Editing a minibinder against bacterial dihydrofolate reductase

An aspartate sits among the largely hydrophobic side chains of a deep pocket in bacterial dihydrofolate reductase, the target of this 63-residue minibinder. Every structure and binding effect described here is a computed prediction, not a measurement.

Target sequence: MKAIVCADINWGIGKGTGMLFHIPADLKFFKEKTMGSTVIMGRTTFLSLPGQKALPGRKNIVLTRDENWSVENVTVCHGIDGLADIIENGENVFLMGGEAVYNELIDSCDEAYVTRVNADGKAEKFFPDLDRRAGWKLVERSAAQESNGYVFTFDRYVKK

Starting binder: RLFAMSPEQEKLYDENYGYFEAFYEKYGDDYTDEDIKKAAEKISKETGVPAEELVFLLYLFLI

The predicted pose of the binder on its target:
Amino acid sequence: MKAIVCADINWGIGKGTGMLFHIPADLKFFKEKTMGSTVIMGRTTFLSLPGQKALPGRKNIVLTRDENWSVENVTVCHGIDGLADIIENGENVFLMGGEAVYNELIDSCDEAYVTRVNADGKAEKFFPDLDRRAGWKLVERSAAQESNGYVFTFDRYVKK
Amino acid sequence: RLFAMSPEQEKLYDENYGYFEAFYEKYGDDYTDEDIKKAAEKISKETGVPAEELVFLLYLFLI
Repeated sequence: MKAIVCADINWGIGKGTGMLFHIPADLKFFKEKTMGSTVIMGRTTFLSLPGQKALPGRKNIVLTRDENWSVENVTVCHGIDGLADIIENGENVFLMGGEAVYNELIDSCDEAYVTRVNADGKAEKFFPDLDRRAGWKLVERSAAQESNGYVFTFDRYVKK
Repeated sequence: RLFAMSPEQEKLYDENYGYFEAFYEKYGDDYTDEDIKKAAEKISKETGVPAEELVFLLYLFLI
């Protein structure tokens, strides 16, 4: 399973329900990486999607403990046990957050695509610090890019 | 990842939704960055919304 995230200099990913940064190139990268794949997210991340609708062309899985929650074109899982087969046998499975889902499932990932923004977004929610997490290693960093006054790179981490 | 818009962005998104649908009807998923830029510039001239804001909202619509 792969993680995909946009994180600031402190591994910050969000404040409230809003995006920290408005980077069109990152939205494009997200779509290109995840199109035709399975995406796994928490309920808060799903409700932040435009129109609160499933992402087109991807199998949408929402992990929530709410047994009565359902949405059109979404597969709902109520615990990690329901994900074990998808994580082990699924091709192109992306973990897309939020904070609780990243923390719970990061060790089930073998790769992470990190759009790394060289700014302090004053975040309240965080992605695990892969520079300090045992077994994780930065293996690829793009040339620096600039959008809307933010400098960023597309980073790739691997586990072991 | 979070994708939520500000109230101001939601208003602009909703007001320009028809332009975004027309873009997708024309290009589907076969658009280029230049197609996005040109569409945003055209919408900006018609609406007065800054083109760079429309570029971001159009990429968000197409996600």

The binder's N-terminal loop enters the pocket, where R1 forms a salt bridge with that aspartate, target D26. Its third helix lies across target P24 and L27, while binder D29 and D33 pair with target K31 and K28, respectively. Each variant is compared with the parent sequence, the best design so far, and its edits carry forward only if it ranks higher.

F3L is computed to be unfavorable. The binder's phenylalanine nestles among target L27, F30, L49 and M96, whereas leucine retains only L49 of these. The neighboring binder residues lose contacts too, suggesting that the ring both fills this hydrophobic hollow and steadies the loop.

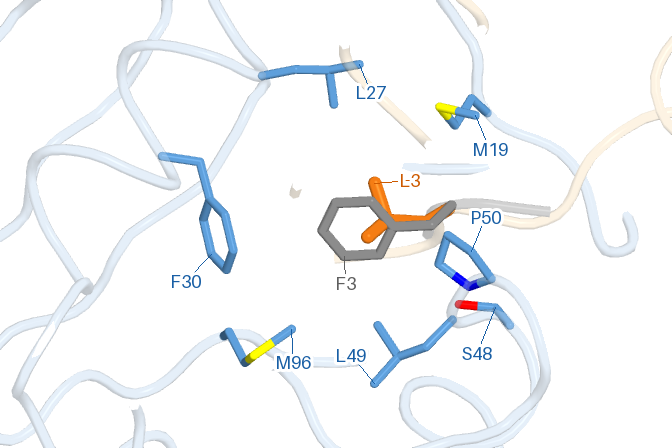
F3L near target L27, F30, L49 and M96, with the old side chain gray, the new one orange and target residues blue. These views use one predicted model apiece and draw its polar contacts as dashes; the description keeps to bonds found in a majority of the models.

Combining L2K, F3L and Y31W gives a large predicted loss. Binder L2 rests on target T17 and G18, but lysine only grazes its surroundings. Binder L3 again keeps little packing, and W31 drops the tyrosine's hydrogen bond to target K31. The added edits seem to compound the cost of F3L.

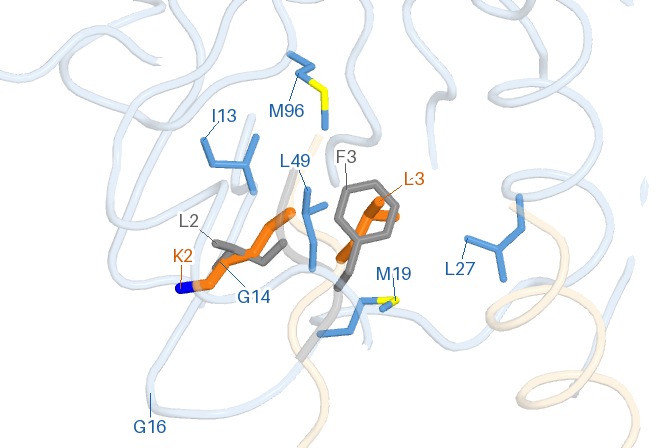
F3L and L2K, with target G16, M19, L27 and L49.

The variant with L2K, F56N and L62D is computed to be strongly unfavorable. Binder K2 shifts toward target D26 without forming a salt bridge. In the third helix, F56 covers target M19, H22, I23, P24 and L27, while asparagine reaches only H22. Binder D62 gains a salt bridge to target K31, apparently too little to offset the lost packing.

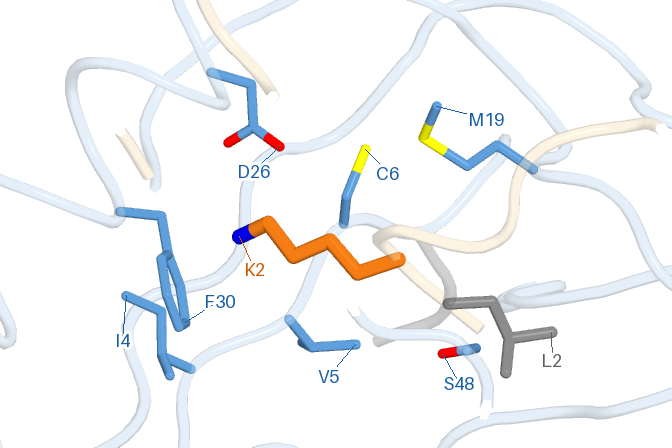
L2K, with target I4, V5, C6, D26 and F30.

L2F alone brings a predicted gain and enters the parent sequence. The ring keeps target T17, leaves G18 and extends to I13, G14, T45, G98 and K125. Binder A4 also gains a backbone hydrogen bond to target T17. A hydrophobic side chain with more reach than leucine probably seats the loop better.

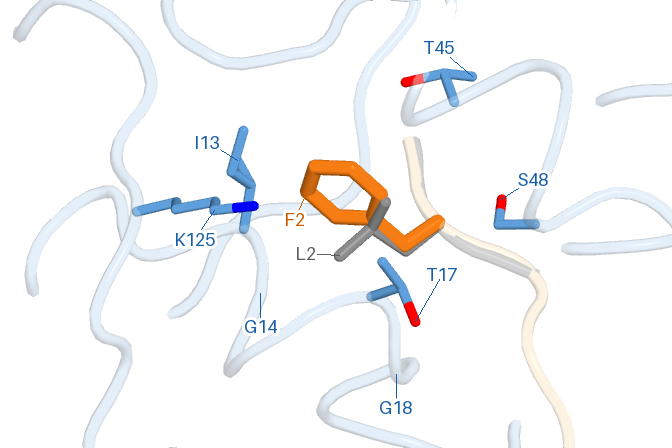
L2F among target I13, G14, T17, T45 and K125.

A large predicted loss follows from F3I, A4S and L60V. Binder I3 gives up target L27 and M96, S4 loses the backbone hydrogen bonds to target T17 and S48, and V60 withdraws from target L27. Smaller, beta-branched side chains may cover this hydrophobic wall poorly, though no edit is isolated.

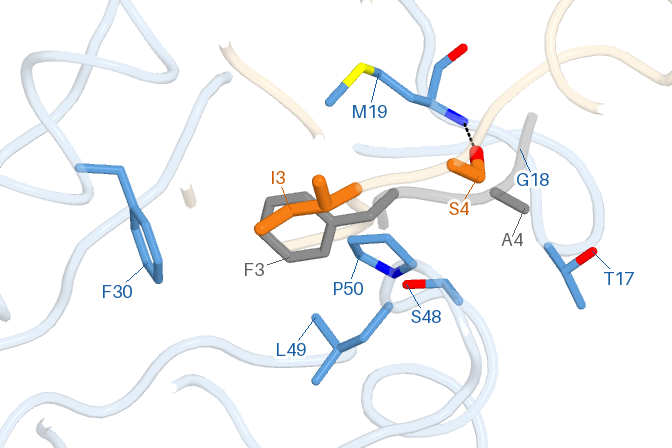
F3I and A4S beside target T17, F30, S48 and L49.

S6D leaves predicted binding essentially unchanged. Neither serine nor aspartate at this binder loop position makes a lasting contact with the target, so the new charge has no evident partner.

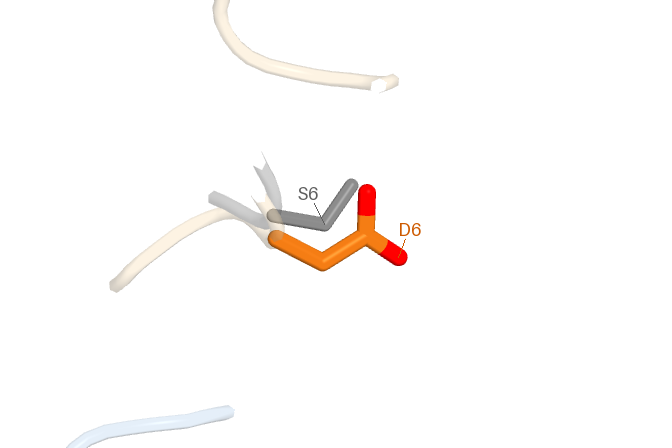
S6D, with no target residue near enough to draw.

Together, R1F, F2Y and D29T are computed to be unfavorable. Binder F1 fits against target I4, V5, C6 and F30 but offers D26 no polar partner, and binder T29 loses the salt bridge to target K31. These losses may outweigh the hydrogen bond that binder Y2 adds to the backbone of target E99.

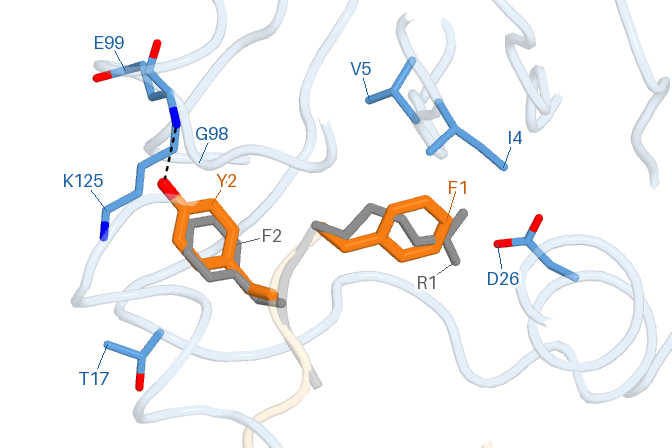
F2Y and R1F, with target V5, D26, E99 and K125.

R1L, Y59F and I63V produce a large predicted loss. Binder positions 59 and 63 keep their contacts, which points toward position 1. Leucine there still touches target F30 but loses I4, V5 and the D26 salt bridge, probably leaving the pocket underfilled and its carboxylate unpaired.

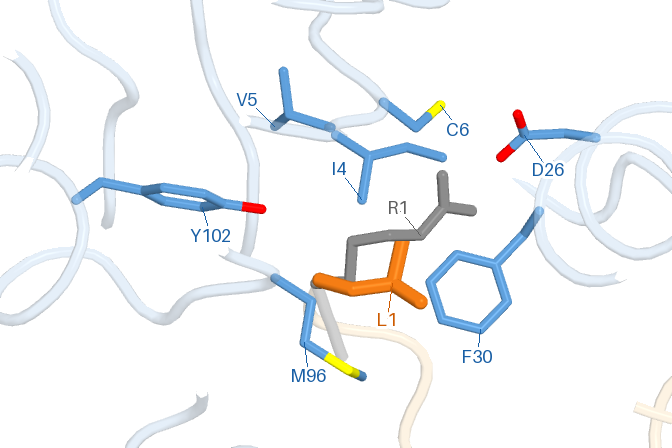
R1L near target I4, V5, D26 and F30.

The combination of R1Y, A4G and Q9M is computed to be favorable, and all three edits join the parent sequence. Binder Y1 replaces the salt bridge to target D26 with a hydrogen bond and adds packing against C6. A ring tipped with a hydroxyl plausibly suits a greasy pocket containing an acid. Binder G4 trades a backbone hydrogen bond with target S48 for one with M19, while M9, in the binder's first helix, leans on target H22 instead of hydrogen bonding to it. The share due to each edit is unknown.

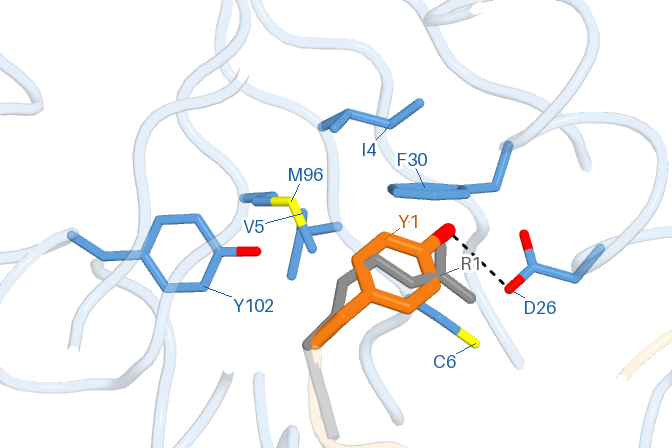
R1Y near target I4, V5, C6, D26 and F30.

On this new parent sequence, S6D is again computed to be neutral. The binder's position 6 still has no persistent target contact with either side chain.

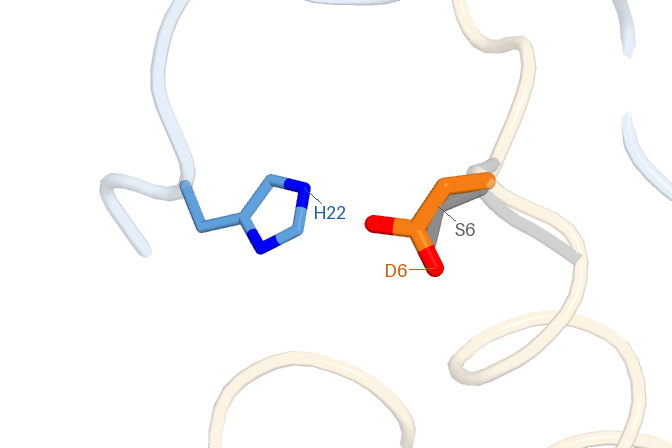
S6D, with target H22.

F2Y, D33A and F56V make little difference to predicted binding. Binder Y2 keeps most of the ring's packing and hydrogen bonds to the backbone of target E99. Binder A33 loses the salt bridge to target K28, and V56 touches only target H22 and P24. Either the lost contacts matter little or the new ones compensate.

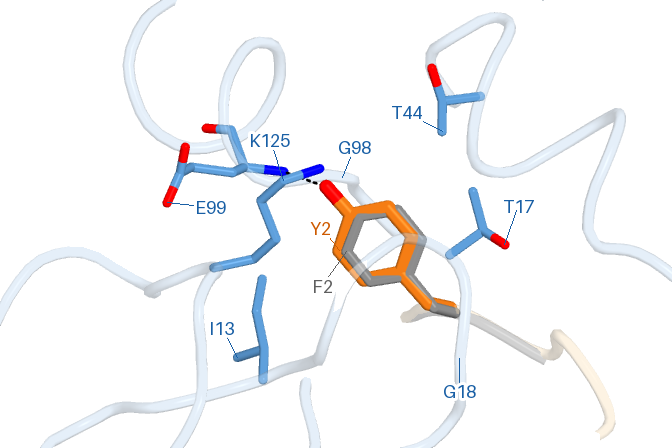
F2Y among target I13, T17, G98, E99 and K125.

L60Y yields neither a predicted gain nor a loss. The larger third-helix side chain adds target M19 to L27 and P50, but binder F3 loses its own contact with L27. Packing appears to be redistributed more than improved.

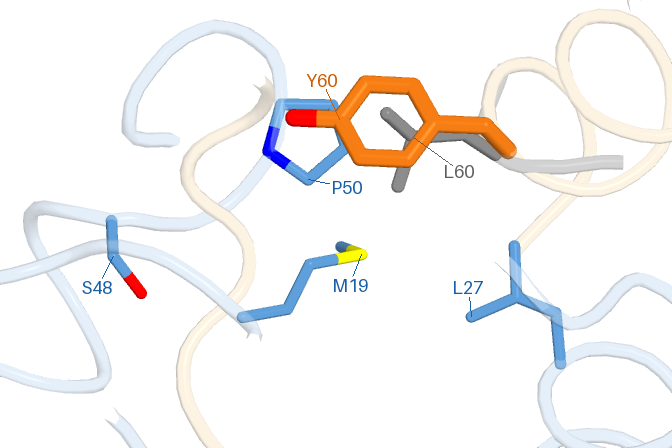
L60Y beside target M19, L27 and P50.

With F2W, V55H and F56L, the computed effect is strongly unfavorable. Binder W2 hydrogen bonds to the backbone of target T17 and G18 but leaves I13, G14, G98 and K125. Binder Y1 and G4 lose backbone hydrogen bonds, so the bulky indole may displace the loop. Binder H55 stays on target P24, while L56 gives up target M19, I23 and L27.

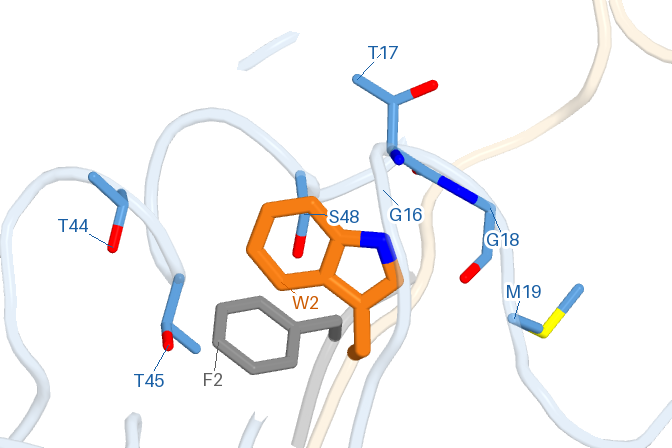
F2W near target T17, G18, T44, T45 and S48.

D33E, in the binder's second helix, is computed to be neutral. Glutamate no longer packs against target K28 but preserves the salt bridge, so either acid appears to serve.

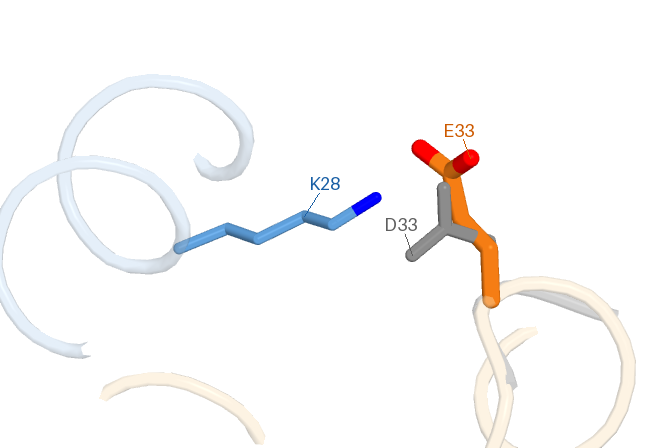
D33E beside target K28.

Y1W, G4N and L60A lead to a large predicted loss. Binder W1 loses target I4, V5 and C6 along with the hydrogen bond to D26, suggesting that it is too broad to sit as tyrosine does. Binder N4 finds hydrogen bonds to target T17, but A60 scarcely reaches target L27 and P50, which may add to the cost.

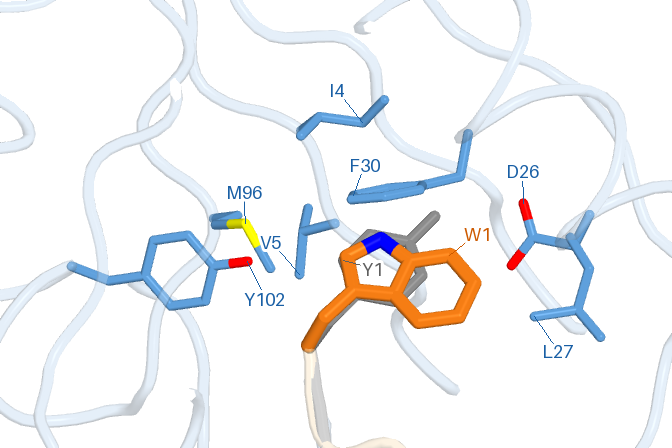
Y1W, with target I4, V5, D26, L27 and F30.

The variant carrying F3L, L60R and L62H is computed to be highly unfavorable. Binder L3 again loses target L27, F30 and M96. Binder R60 also leaves target L27 and brings a charge to a hydrophobic patch, while H62 retains the backbone hydrogen bond to target K31. Given its earlier result alone, F3L probably contributes.

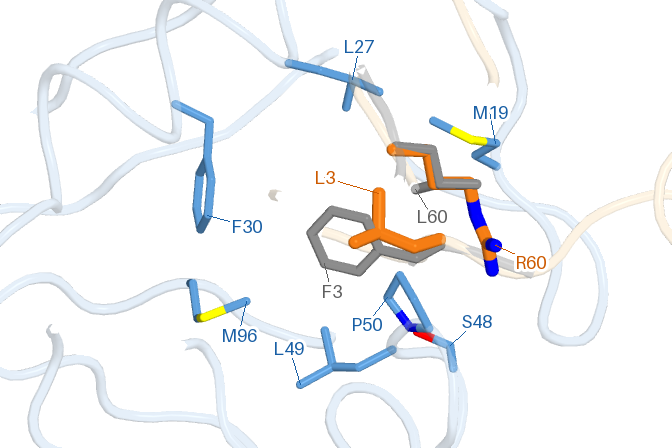
F3L and L60R near target L27, F30, L49, P50 and M96.

For F2N, S6D and L62N, the prediction is a loss. The short, polar binder N2 abandons the ring's contacts for target G18 and M19. Binder D6 remains unengaged and N62 keeps its backbone hydrogen bond, so position 2 is the likeliest cause, although binder D29 and Y31 also lose hold of target K31.

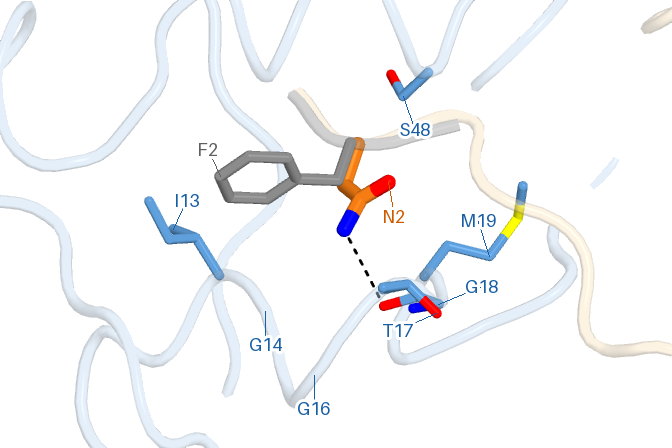
F2N, with target I13, T17, G18 and M19.

F2M is computed to be about level with the parent sequence. Methionine keeps target T17, T44 and T45 but not I13, G14, G98 or K125. The contacts do not explain why this costs so little, but a ring is apparently not essential here.

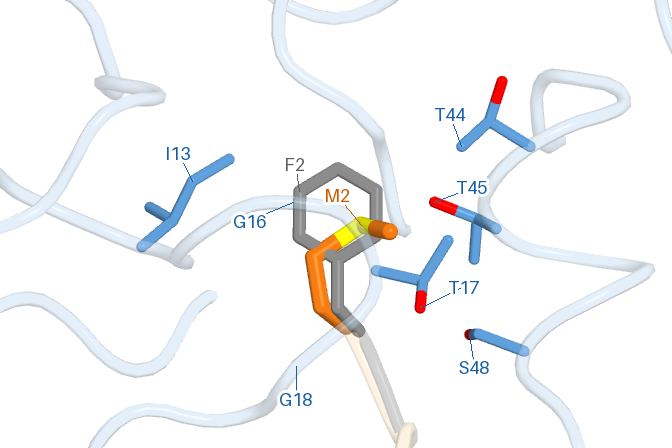
F2M near target T17, T44 and T45.

The best design overall carries R1Y, L2F, A4G and Q9M. It is predicted to bind better than the starting binder, and its interface is modelled with confidence.

Final binder: YFFGMSPEMEKLYDENYGYFEAFYEKYGDDYTDEDIKKAAEKISKETGVPAEELVFLLYLFLI

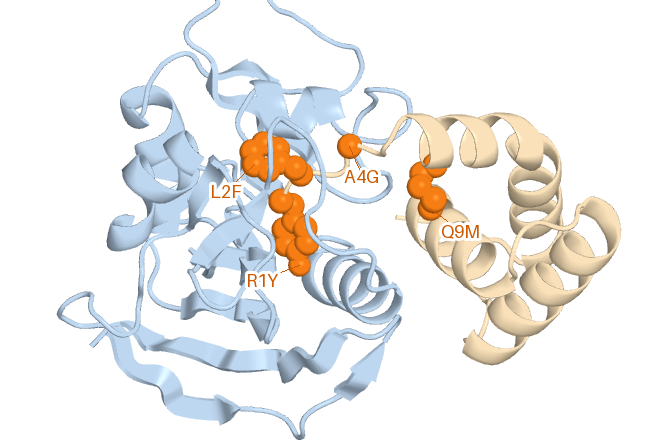
The final complex, with the target pale blue, the binder pale orange and side chains that differ from the start as orange spheres.

The predictions favor a binder anchored by its first three residues. At position 1, the best design has tyrosine, which fills the pocket and hydrogen bonds to target D26. Variants with phenylalanine, leucine or tryptophan there lack a polar bond to D26 and fare worse, though always alongside other edits. Position 2 favors a hydrophobic side chain with reach: phenylalanine improves on leucine, methionine does about as well as phenylalanine, and tyrosine seems tolerated. Lysine, asparagine and tryptophan appear there only in losing combinations. Position 3 favors phenylalanine against target L27, F30, L49 and M96, with smaller aliphatic residues best avoided.

Beyond this anchor, the favored designs keep a small residue at binder position 4, hydrogen bonding through its backbone, and a sizable hydrophobic residue at 60 against target L27 and P50. They also keep binder D29 paired with target K31, although no variant isolates its value. Binder positions 6 and 33 accept the changes tried with little predicted effect.